# Substitutions in an antibody Fv against ribosomal protein bS16

The target, bacterial small ribosomal subunit protein bS16: MTVIRLTRMGRKKRPFYRIAVTDSRKRRDGGWIELIGYYNPMTKELQVDNERVDYWVGVGAQLSDRVKKITGR

The starting Fv, with heavy and light chains: VH: EVQLLESGGGLVQPGGSLRLSCAASGFTLSDYSMAWVRQAPGKGLEWVSRIGVVTGYGHYADSVKGRFTISRDNSKNTLYLQMNSLRAEDTAVYYCAGSDDRPGDYEGYGEWGPFHHWGQGTLVTVSS VL: DIQMTQSPSSLSASVGDRVTITCRASQSVFFFLAWYQQKPGKAPKLLIYKASNLHTGVPSRFSGSGSGTEFSLTISGLQPDDFATYYCQQTVNSRTTFGQGTKVEIK

A model of the two together, with the target as the first chain:
């Protein structure tokens, strides 16, 4: 199963996230397939490769609830 | 020590094709983010293409999309750039570049750079 | 695509001077900004990554700062080896882009 989800890269109290295509059967930090963006929850700044999101969704990838929320999908 | 060696540049007429090669030594090319960056004579750096580490998917600058194809051959530890329908404005030194940041590194960039390693470049001249 | 604009396009300076080069992004690149040095006939050399981190082997007279859309590279105590062209690069997305370059010339 392929999931587009946030993977944490900041400190516990200052989270910063990658938006990544992953294999949902693997650990949160494993099964990494493609980097498609970044999200800073403190500032709400978002960078996402919408073309790659569209591709992966089109081939059956699921968006996590957080990714749906921040991308408006 | 990481070494990147480009080859395949030369003089070609508009509308022609060339294939550039980048032979890597000192590291396994498929484990790292790789790209092509070009520099026209007297001009600045322009990113051309990069290849997805896991997927092998090519990303391209708008100026070359549809004409250029990035690929790699892991058994030869070599990155390629197939350049078709060449134009005078494609005239440049073409660099192979690589990043030490790996996919999945918690503290790294992932697969988008920066570029820690560069070849010395190969010149492509497109003219009649 | 994210436009990266450097200022100035060129500058003249003397050995020992402090120089600052700025880089502005058309939209936020967070901290994902790198700086390169290039000398004529040579490939670029990485100086700074993540806006402020010195790459291995780079002299401490180089420093970087900034986040979001505005960044700077500072050379404190300019040396003869530092006369070169400098480029910023955003690495926030797969379609990475470079600034147009800043040439630092001897006065």
């Amino acid at each position: 199963m392929t999931v587009i989800r946030l993977t944490r890269m900041g400190r516990k109290k200052r989270p910063f996230y990658r938006i990544a295509v992953t294999d949902s059967r693997k650990r949160r930090d494993g099964g990494w397939i493609e980097l498609i963006g970044y999200y800073n929850p403190m500032t709400k700044e978002l960078q996402v490769d919408n073309e790659r999101v569209d591709y992966w969704v089109g081939v059956g990838a699921q968006l996590s609830d957080r990714v749906k929320k921040i991308t408006g999908r | 020590e990481v070494q990147l060696l480009e080859s395949g540049g030369g003089l070609v007429q508009p509308g022609g094709s060339l294939r550039l090669s980048c032979a890597a030594s000192g590291f396994t090319l498929s484990d790292y983010s790789m790209a092509w960056v070009r520099q026209a004579p007297g001009k600045g750096l322009e990113w051309v293409s990069r290849i997805g580490v896991v997927t092998g998917y090519g990303h391209y600058a708008d100026s070359v999309k549809g004409r250029f194809t990035i690929s790699r051959d892991n058994s030869k530890n070599t990155l390629y750039l197939q350049m078709n329908s060449l134009r005078a404005e494609d005239t440049a030194v073409y660099y192979c570049a690589g990043s030490d940041d790996r996919p999945g590194d918690y503290e790294g960039y992932g697969e988008w750079g920066p570029f820690h390693h560069w070849g010395q470049g190969t010149l492509v001249t497109v003219s009649s | 695509d994210i436009q990266m604009t450097q200022s100035p396009s060129s500058l003249s300076a003397s050995v020992g001077d402090r120089v600052t080069i700025t880089c502005r992004a058309s939209q936020s690149v967070f901290f994902f900004l790198a700086w390169y040095q290039q000398k004529p006939g040579k490939a670029p050399k990485l100086l700074i990554y993540k806006a402020s981190n010195l790459h291995t082997g780079v002299p401490s007279r180089f420093s970087g700062s900034g986040s979001g859309t505005e960044f700077s590279l500072t050379i404190s105590g300019l040396q003869p080896d530092d006369f070169a062209t400098y480029y910023c690069q955003q690495t926030v997305n797969s379609r990475t882009t470079f600034g147009q370059g800043t040439k630092v010339e001897i006065k």

The target site centers on strand residues R18, I33–Y38 and E45–Q47, along with loop residues M9, G10, F16 and W32 and helix residues D29 and R52. Numbering is sequential along each chain, and antibody residues are marked heavy or light.

Every structure and binding effect described here is computed, not measured. Each trial modifies the baseline, the best design so far, and is compared with it.

## Trial 1

What does heavy T55→K do?

Prediction: Affinity is much lower, so the baseline stays. Heavy T55, in CDR-H2, only grazes target I33, E34 and W56, yet lysine leaves no reliable pose. Such light contacts do not explain the loss, though a long, charged side chain may fit poorly here.

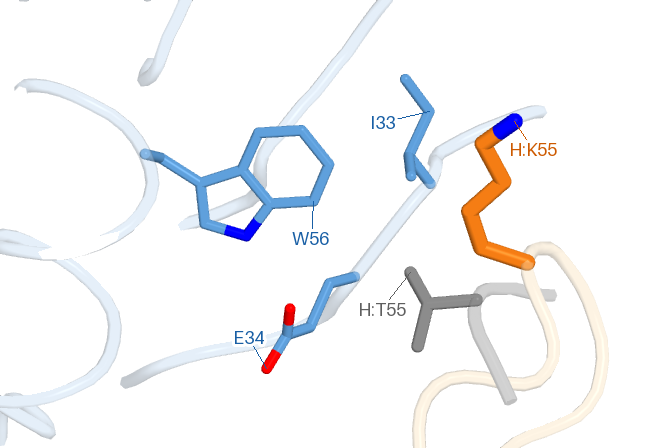
Heavy T55→K near target I33, E34 and W56, with the old side chain gray, the new one orange and target residues blue. Only one of the repeated predictions is pictured each time, with dashes for its possible hydrogen bonds; the text goes by what most predictions agree on, which may be fewer bonds.

## Trial 2

How does heavy W112→K / light V92→I fare?

Prediction: The calculation strongly disfavors the pair, and neither is kept. In the baseline, heavy W112 of CDR-H3 lies along target L35–Y38, and light V92 of CDR-L3 touches target Y38 and Q47. The variant has no dependable pose. Trading a broad aromatic ring for a flexible cation is the likelier cause, but the substitutions are not separated.

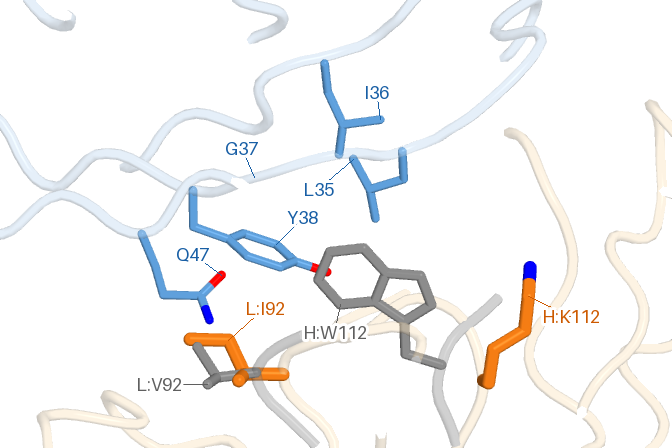
Heavy W112→K / light V92→I with target L35–Y38 and Q47.

## Trial 3

What follows from heavy Y57→Q?

Prediction: Affinity is far lower, and tyrosine stays. Heavy Y57 in CDR-H2 rests against target R52, whereas the glutamine variant cannot be placed with confidence. Aromatic rings pair well with arginine's flat, charged end, and a small amide is probably a poor substitute.

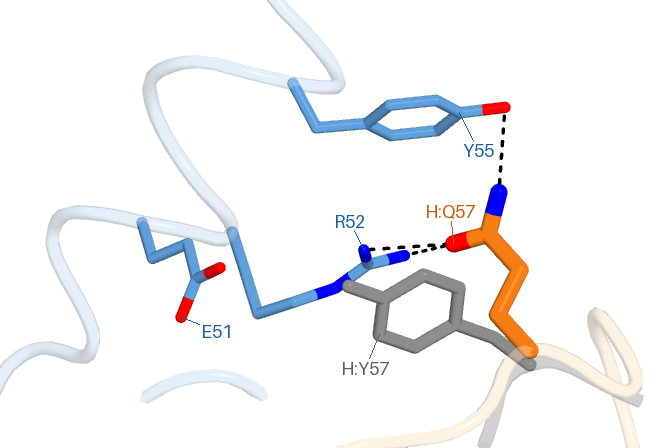
Heavy Y57→Q beside target E51, R52 and Y55.

## Trial 4

What is the effect of light Q27→G / light F30→Y?

Prediction: Affinity is about unchanged, and the baseline stands. In CDR-L1, glycine loses the hydrogen bond from light Q27 to target Q47. Light F30 touches target F16, Y38, N40, E45 and Q47, but tyrosine retains only F16 as the pose shifts. Other contacts go too, including light S28's hydrogen bond to target E45. New ones may compensate: heavy Y109's backbone bonds to target R18, and light V92 reaches target F16.

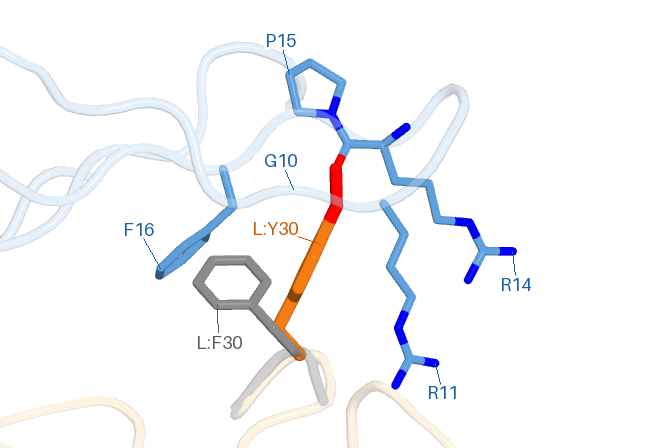
Light F30→Y, with the two binders superposed, near target R14, P15 and F16.

## Trial 5

What happens with light F30→H?

Prediction: The calculation has no clear preference, so phenylalanine remains. The pose moves, leaving histidine against target R14 and F16. Heavy W112 gives up target Y38 and, along with light F32, meets target R18. The more polar ring seems to exchange one arrangement for a comparable one.

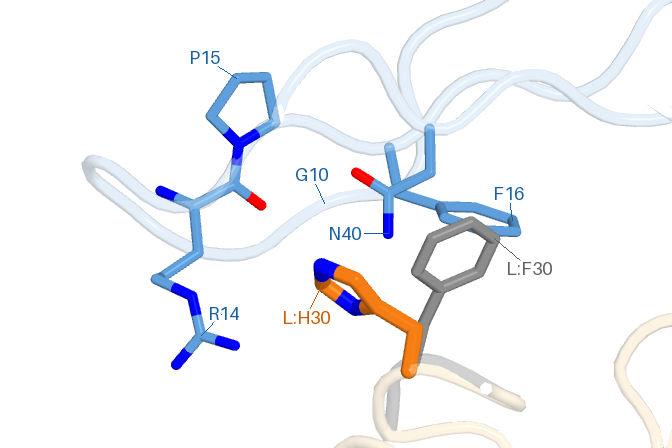
Light F30→H, with the two binders superposed, near target R14, F16 and N40.

## Trial 6

How does heavy Y57→Q / heavy Y109→F compare?

Prediction: Affinity is lower, and the pair is dropped. No reliable pose emerges. Heavy Y109, in CDR-H3, bonds to target Y38 through its backbone, which phenylalanine could in principle also do. Removing the ring beside target R52 is disfavored alone in trial 3 and could account for this loss. The contacts do not show why the pair suffers less.

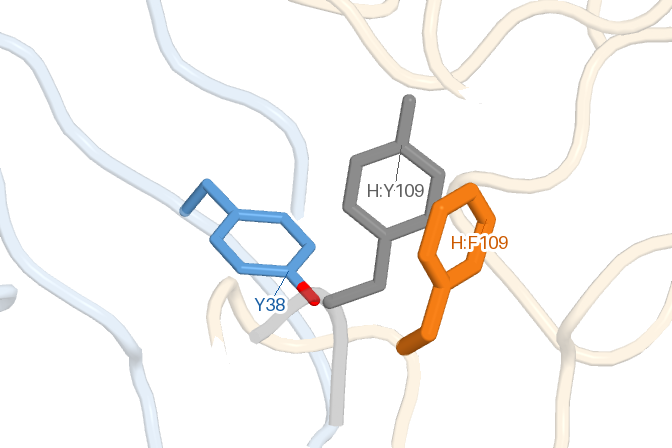
Heavy Y109→F next to target Y38.

## Trial 7

What does light F30→K do?

Prediction: Lysine is heavily disfavored by the calculation and is discarded. The phenylalanine's contacts give way to an uncertain pose. Although target E45 offers an opposite charge, target F16 and Y38 make this patch largely aromatic. It apparently tolerates neutral rings much better than a charged amine.

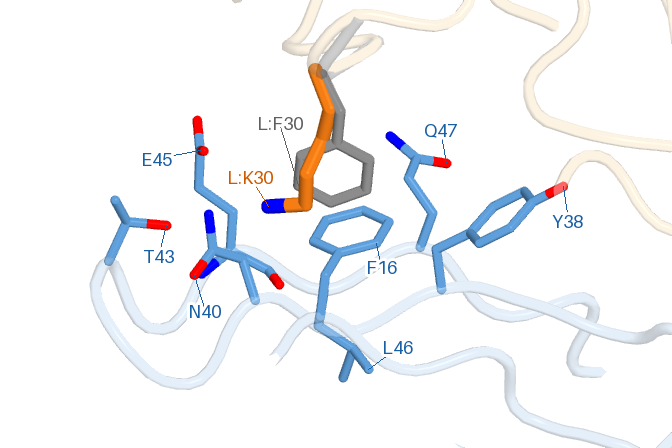
Light F30→K, overlaid on the baseline pose, among target F16, Y38, N40, E45 and Q47.

## Trial 8

What follows from light F32→L?

Prediction: Affinity is higher, and this design becomes the baseline. In CDR-L1, light F32 contacts target M9, F16 and Y38. Leucine keeps both aromatic partners, while neighboring light F31 takes over target M9. A smaller hydrophobic side chain may let the loop settle more comfortably.

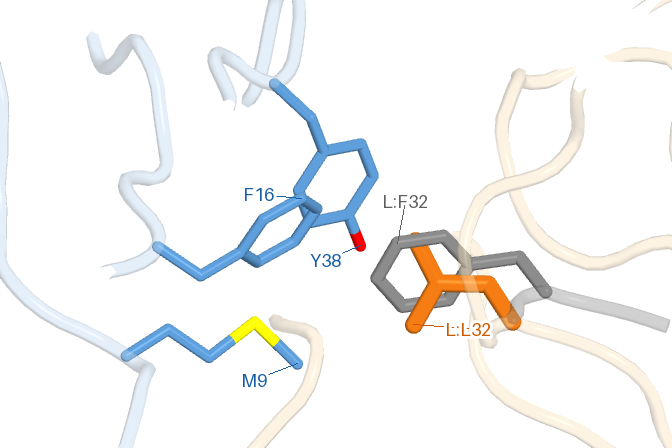
Light F32→L with target M9, F16 and Y38.

## Trial 9

How does heavy V54→R fare?

Prediction: The calculation favors arginine, which joins the baseline. In CDR-H2, valine sits against target W32 and I33, while arginine hydrogen-bonds to the backbone of target D29 and W32. Heavy T55 now packs against target I33, although heavy E111 loses touch with target W32. A longer side chain with hydrogen-bond donors plausibly suits these backbone carbonyls.

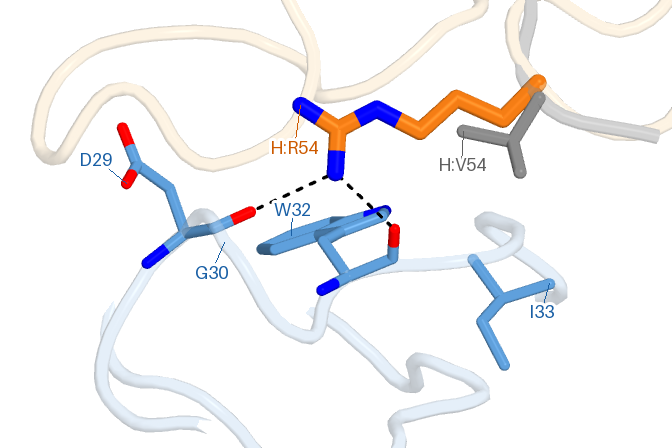
Heavy V54→R near target D29, G30, W32 and I33.

## Trial 10

What is the effect of heavy E107→D / light F30→M?

Prediction: Affinity is higher, and both substitutions carry forward. In CDR-H3, heavy E107 only brushes target M9 and G10, whereas the shorter aspartate sits against G10. Methionine keeps target F16, Y38, E45 and Q47 and trades N40 for L46, as a flexible nonpolar chain might.

Elsewhere, heavy R54 gains target I33, and heavy D105 no longer lies close to the like-charged target D29, though light S28 loses a backbone bond to target Q47. Neither substitution can be credited alone.

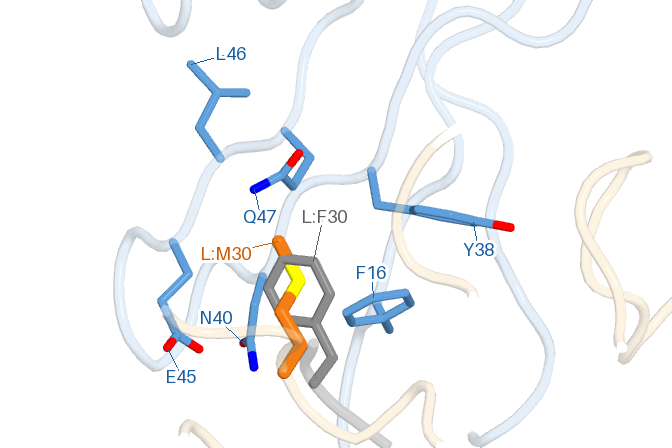
Light F30→M among target F16, Y38, N40, E45, L46 and Q47.

## Trial 11

What happens with light N93→T?

Prediction: Affinity is much lower, so asparagine stays. Light N93 in CDR-L3 scarcely reaches target Q47. Threonine meets target I36 in a shifted pose, which loses heavy R54's contact with target I33, heavy P103's with target W32 and heavy D105's backbone bond to target R18. The branched side chain may reshape the loop, gaining a local contact at the expense of distant ones.

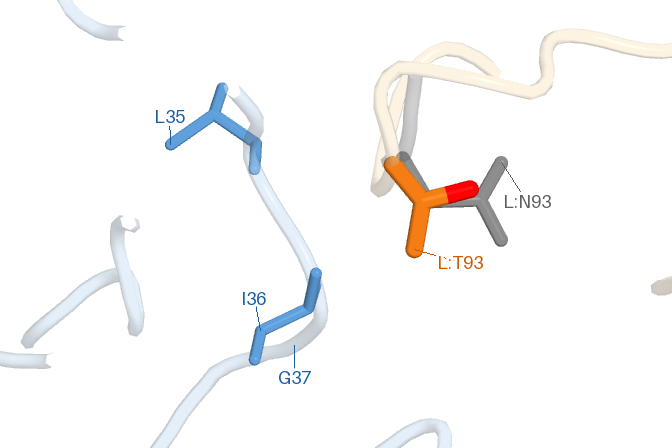
Light N93→T, with the two binders superposed, near target L35, I36 and G37.

## Trial 12

What does heavy Y106→G do?

Prediction: Affinity is essentially level, and the baseline is retained. Heavy Y106 in CDR-H3 lies against target G10, and their backbones share a hydrogen bond. Glycine instead makes a backbone bond to target R18. The ring seems dispensable, perhaps because the main chain can still find a partner.

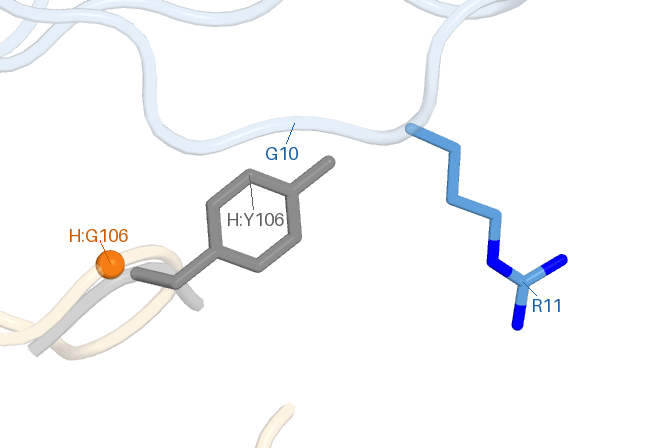
Heavy Y106→G beside target G10 and R11.

## Trial 13

How does heavy E111→A / light L32→Y compare?

Prediction: The pair is strongly disfavored by the calculation and is set aside. In CDR-H3, alanine still touches target L35 but lacks glutamate's hydrogen bond to its backbone. Tyrosine contacts target F16 and Y38, as leucine does. Heavy Y109 also loses its backbone bond to target Y38, and heavy Y106 its packing against target G10. The missing carboxylate, the bulkier ring or both could be responsible.

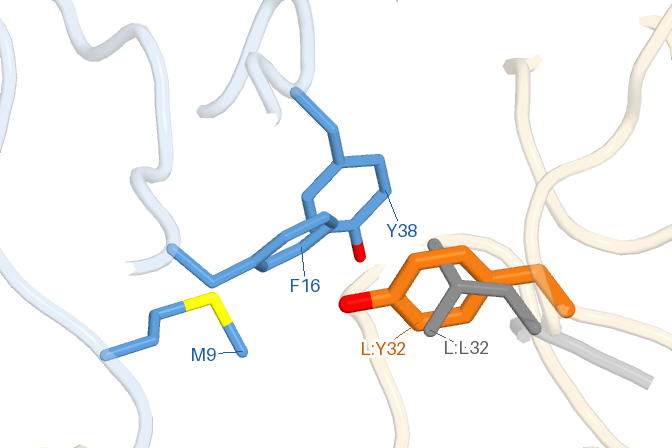
Light L32→Y with target M9, F16 and Y38.

## Trial 14

What follows from heavy R54→H?

Prediction: The calculation rates the two about equally, and arginine remains. In the baseline, arginine bonds to the backbone of target W32 and touches target I33. Histidine simply lies against W32. Ring packing apparently makes up the difference, so the hydrogen bond is probably not essential.

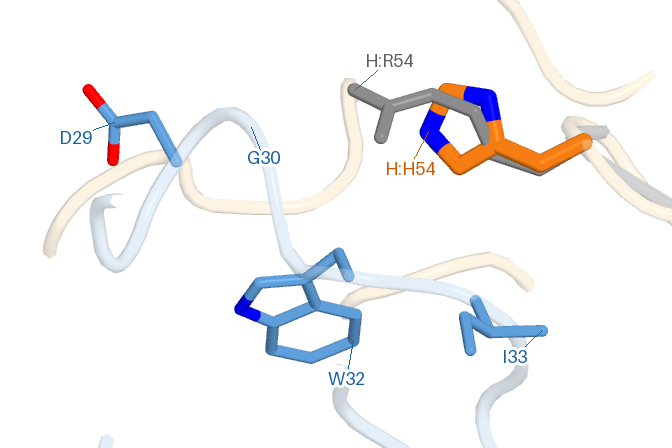
Heavy R54→H near target D29, G30, W32 and I33.

## Trial 15

How does heavy E111→L fare?

Prediction: Affinity is far lower, and glutamate stays. Leucine touches target W32 and L35 but cannot hydrogen-bond to the L35 backbone. The backbone bonds from heavy G108 to target R18 and heavy Y109 to target Y38 also disappear. Together with trial 13, this suggests that the carboxylate positions CDR-H3 in a way nonpolar packing cannot.

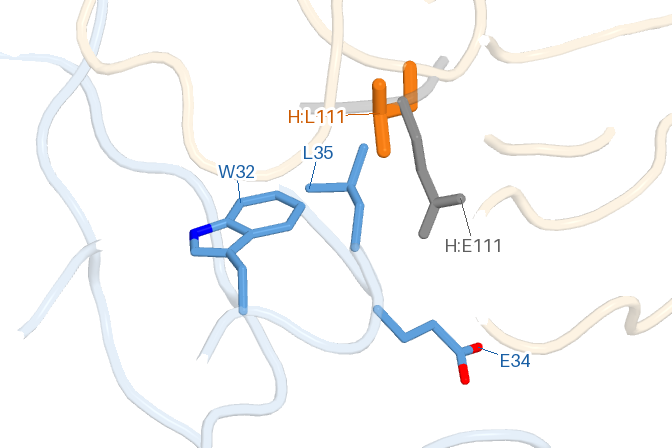
Heavy E111→L with target W32, E34 and L35.

## The resulting design

The best design carries heavy V54→R / heavy E107→D / light F30→M / light F32→L. Its predicted affinity is much higher than the starting Fv's, and its interface is modelled with confidence.

Its sequence: VH: EVQLLESGGGLVQPGGSLRLSCAASGFTLSDYSMAWVRQAPGKGLEWVSRIGVRTGYGHYADSVKGRFTISRDNSKNTLYLQMNSLRAEDTAVYYCAGSDDRPGDYDGYGEWGPFHHWGQGTLVTVSS VL: DIQMTQSPSSLSASVGDRVTITCRASQSVMFLLAWYQQKPGKAPKLLIYKASNLHTGVPSRFSGSGSGTEFSLTISGLQPDDFATYYCQQTVNSRTTFGQGTKVEIK

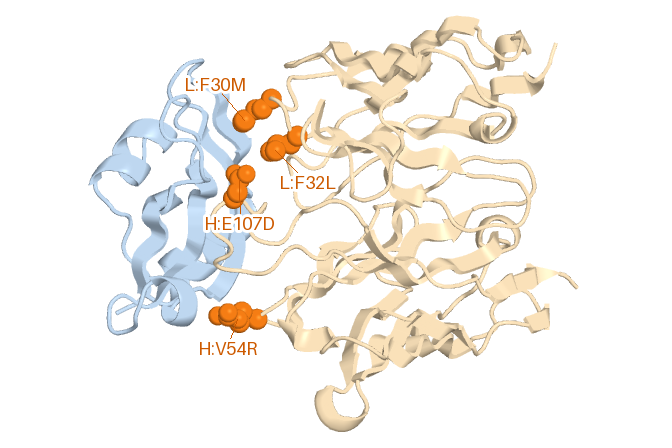
The final complex, with the target pale blue, the binder pale orange and side chains that differ from the start as orange spheres.

## What this target wants from a binder

The predictions favor a CDR-H3 that follows the target's L35–Y38 strand, with backbone bonds from heavy D105 and G108 to target R18 and from heavy Y109 to target Y38. Keep glutamate at heavy 111 for the target L35 backbone, and probably tryptophan at heavy 112, although it is only changed in a pair. Heavy 106 can do without its ring.

At target F16 and Y38, the calculation prefers uncharged, pliable side chains: leucine at light 32 and methionine at light 30, the latter favored together with aspartate at heavy 107. In CDR-H2, it favors tyrosine at heavy 57 against target R52, and arginine or histidine at heavy 54 beside target W32.

The predictions argue against lysine at heavy 55 or light 30, glutamine at heavy 57, nonpolar replacements at heavy 111 and threonine at light 93. Heavy T55 and light N93 show that a residue making little contact is not necessarily free to change.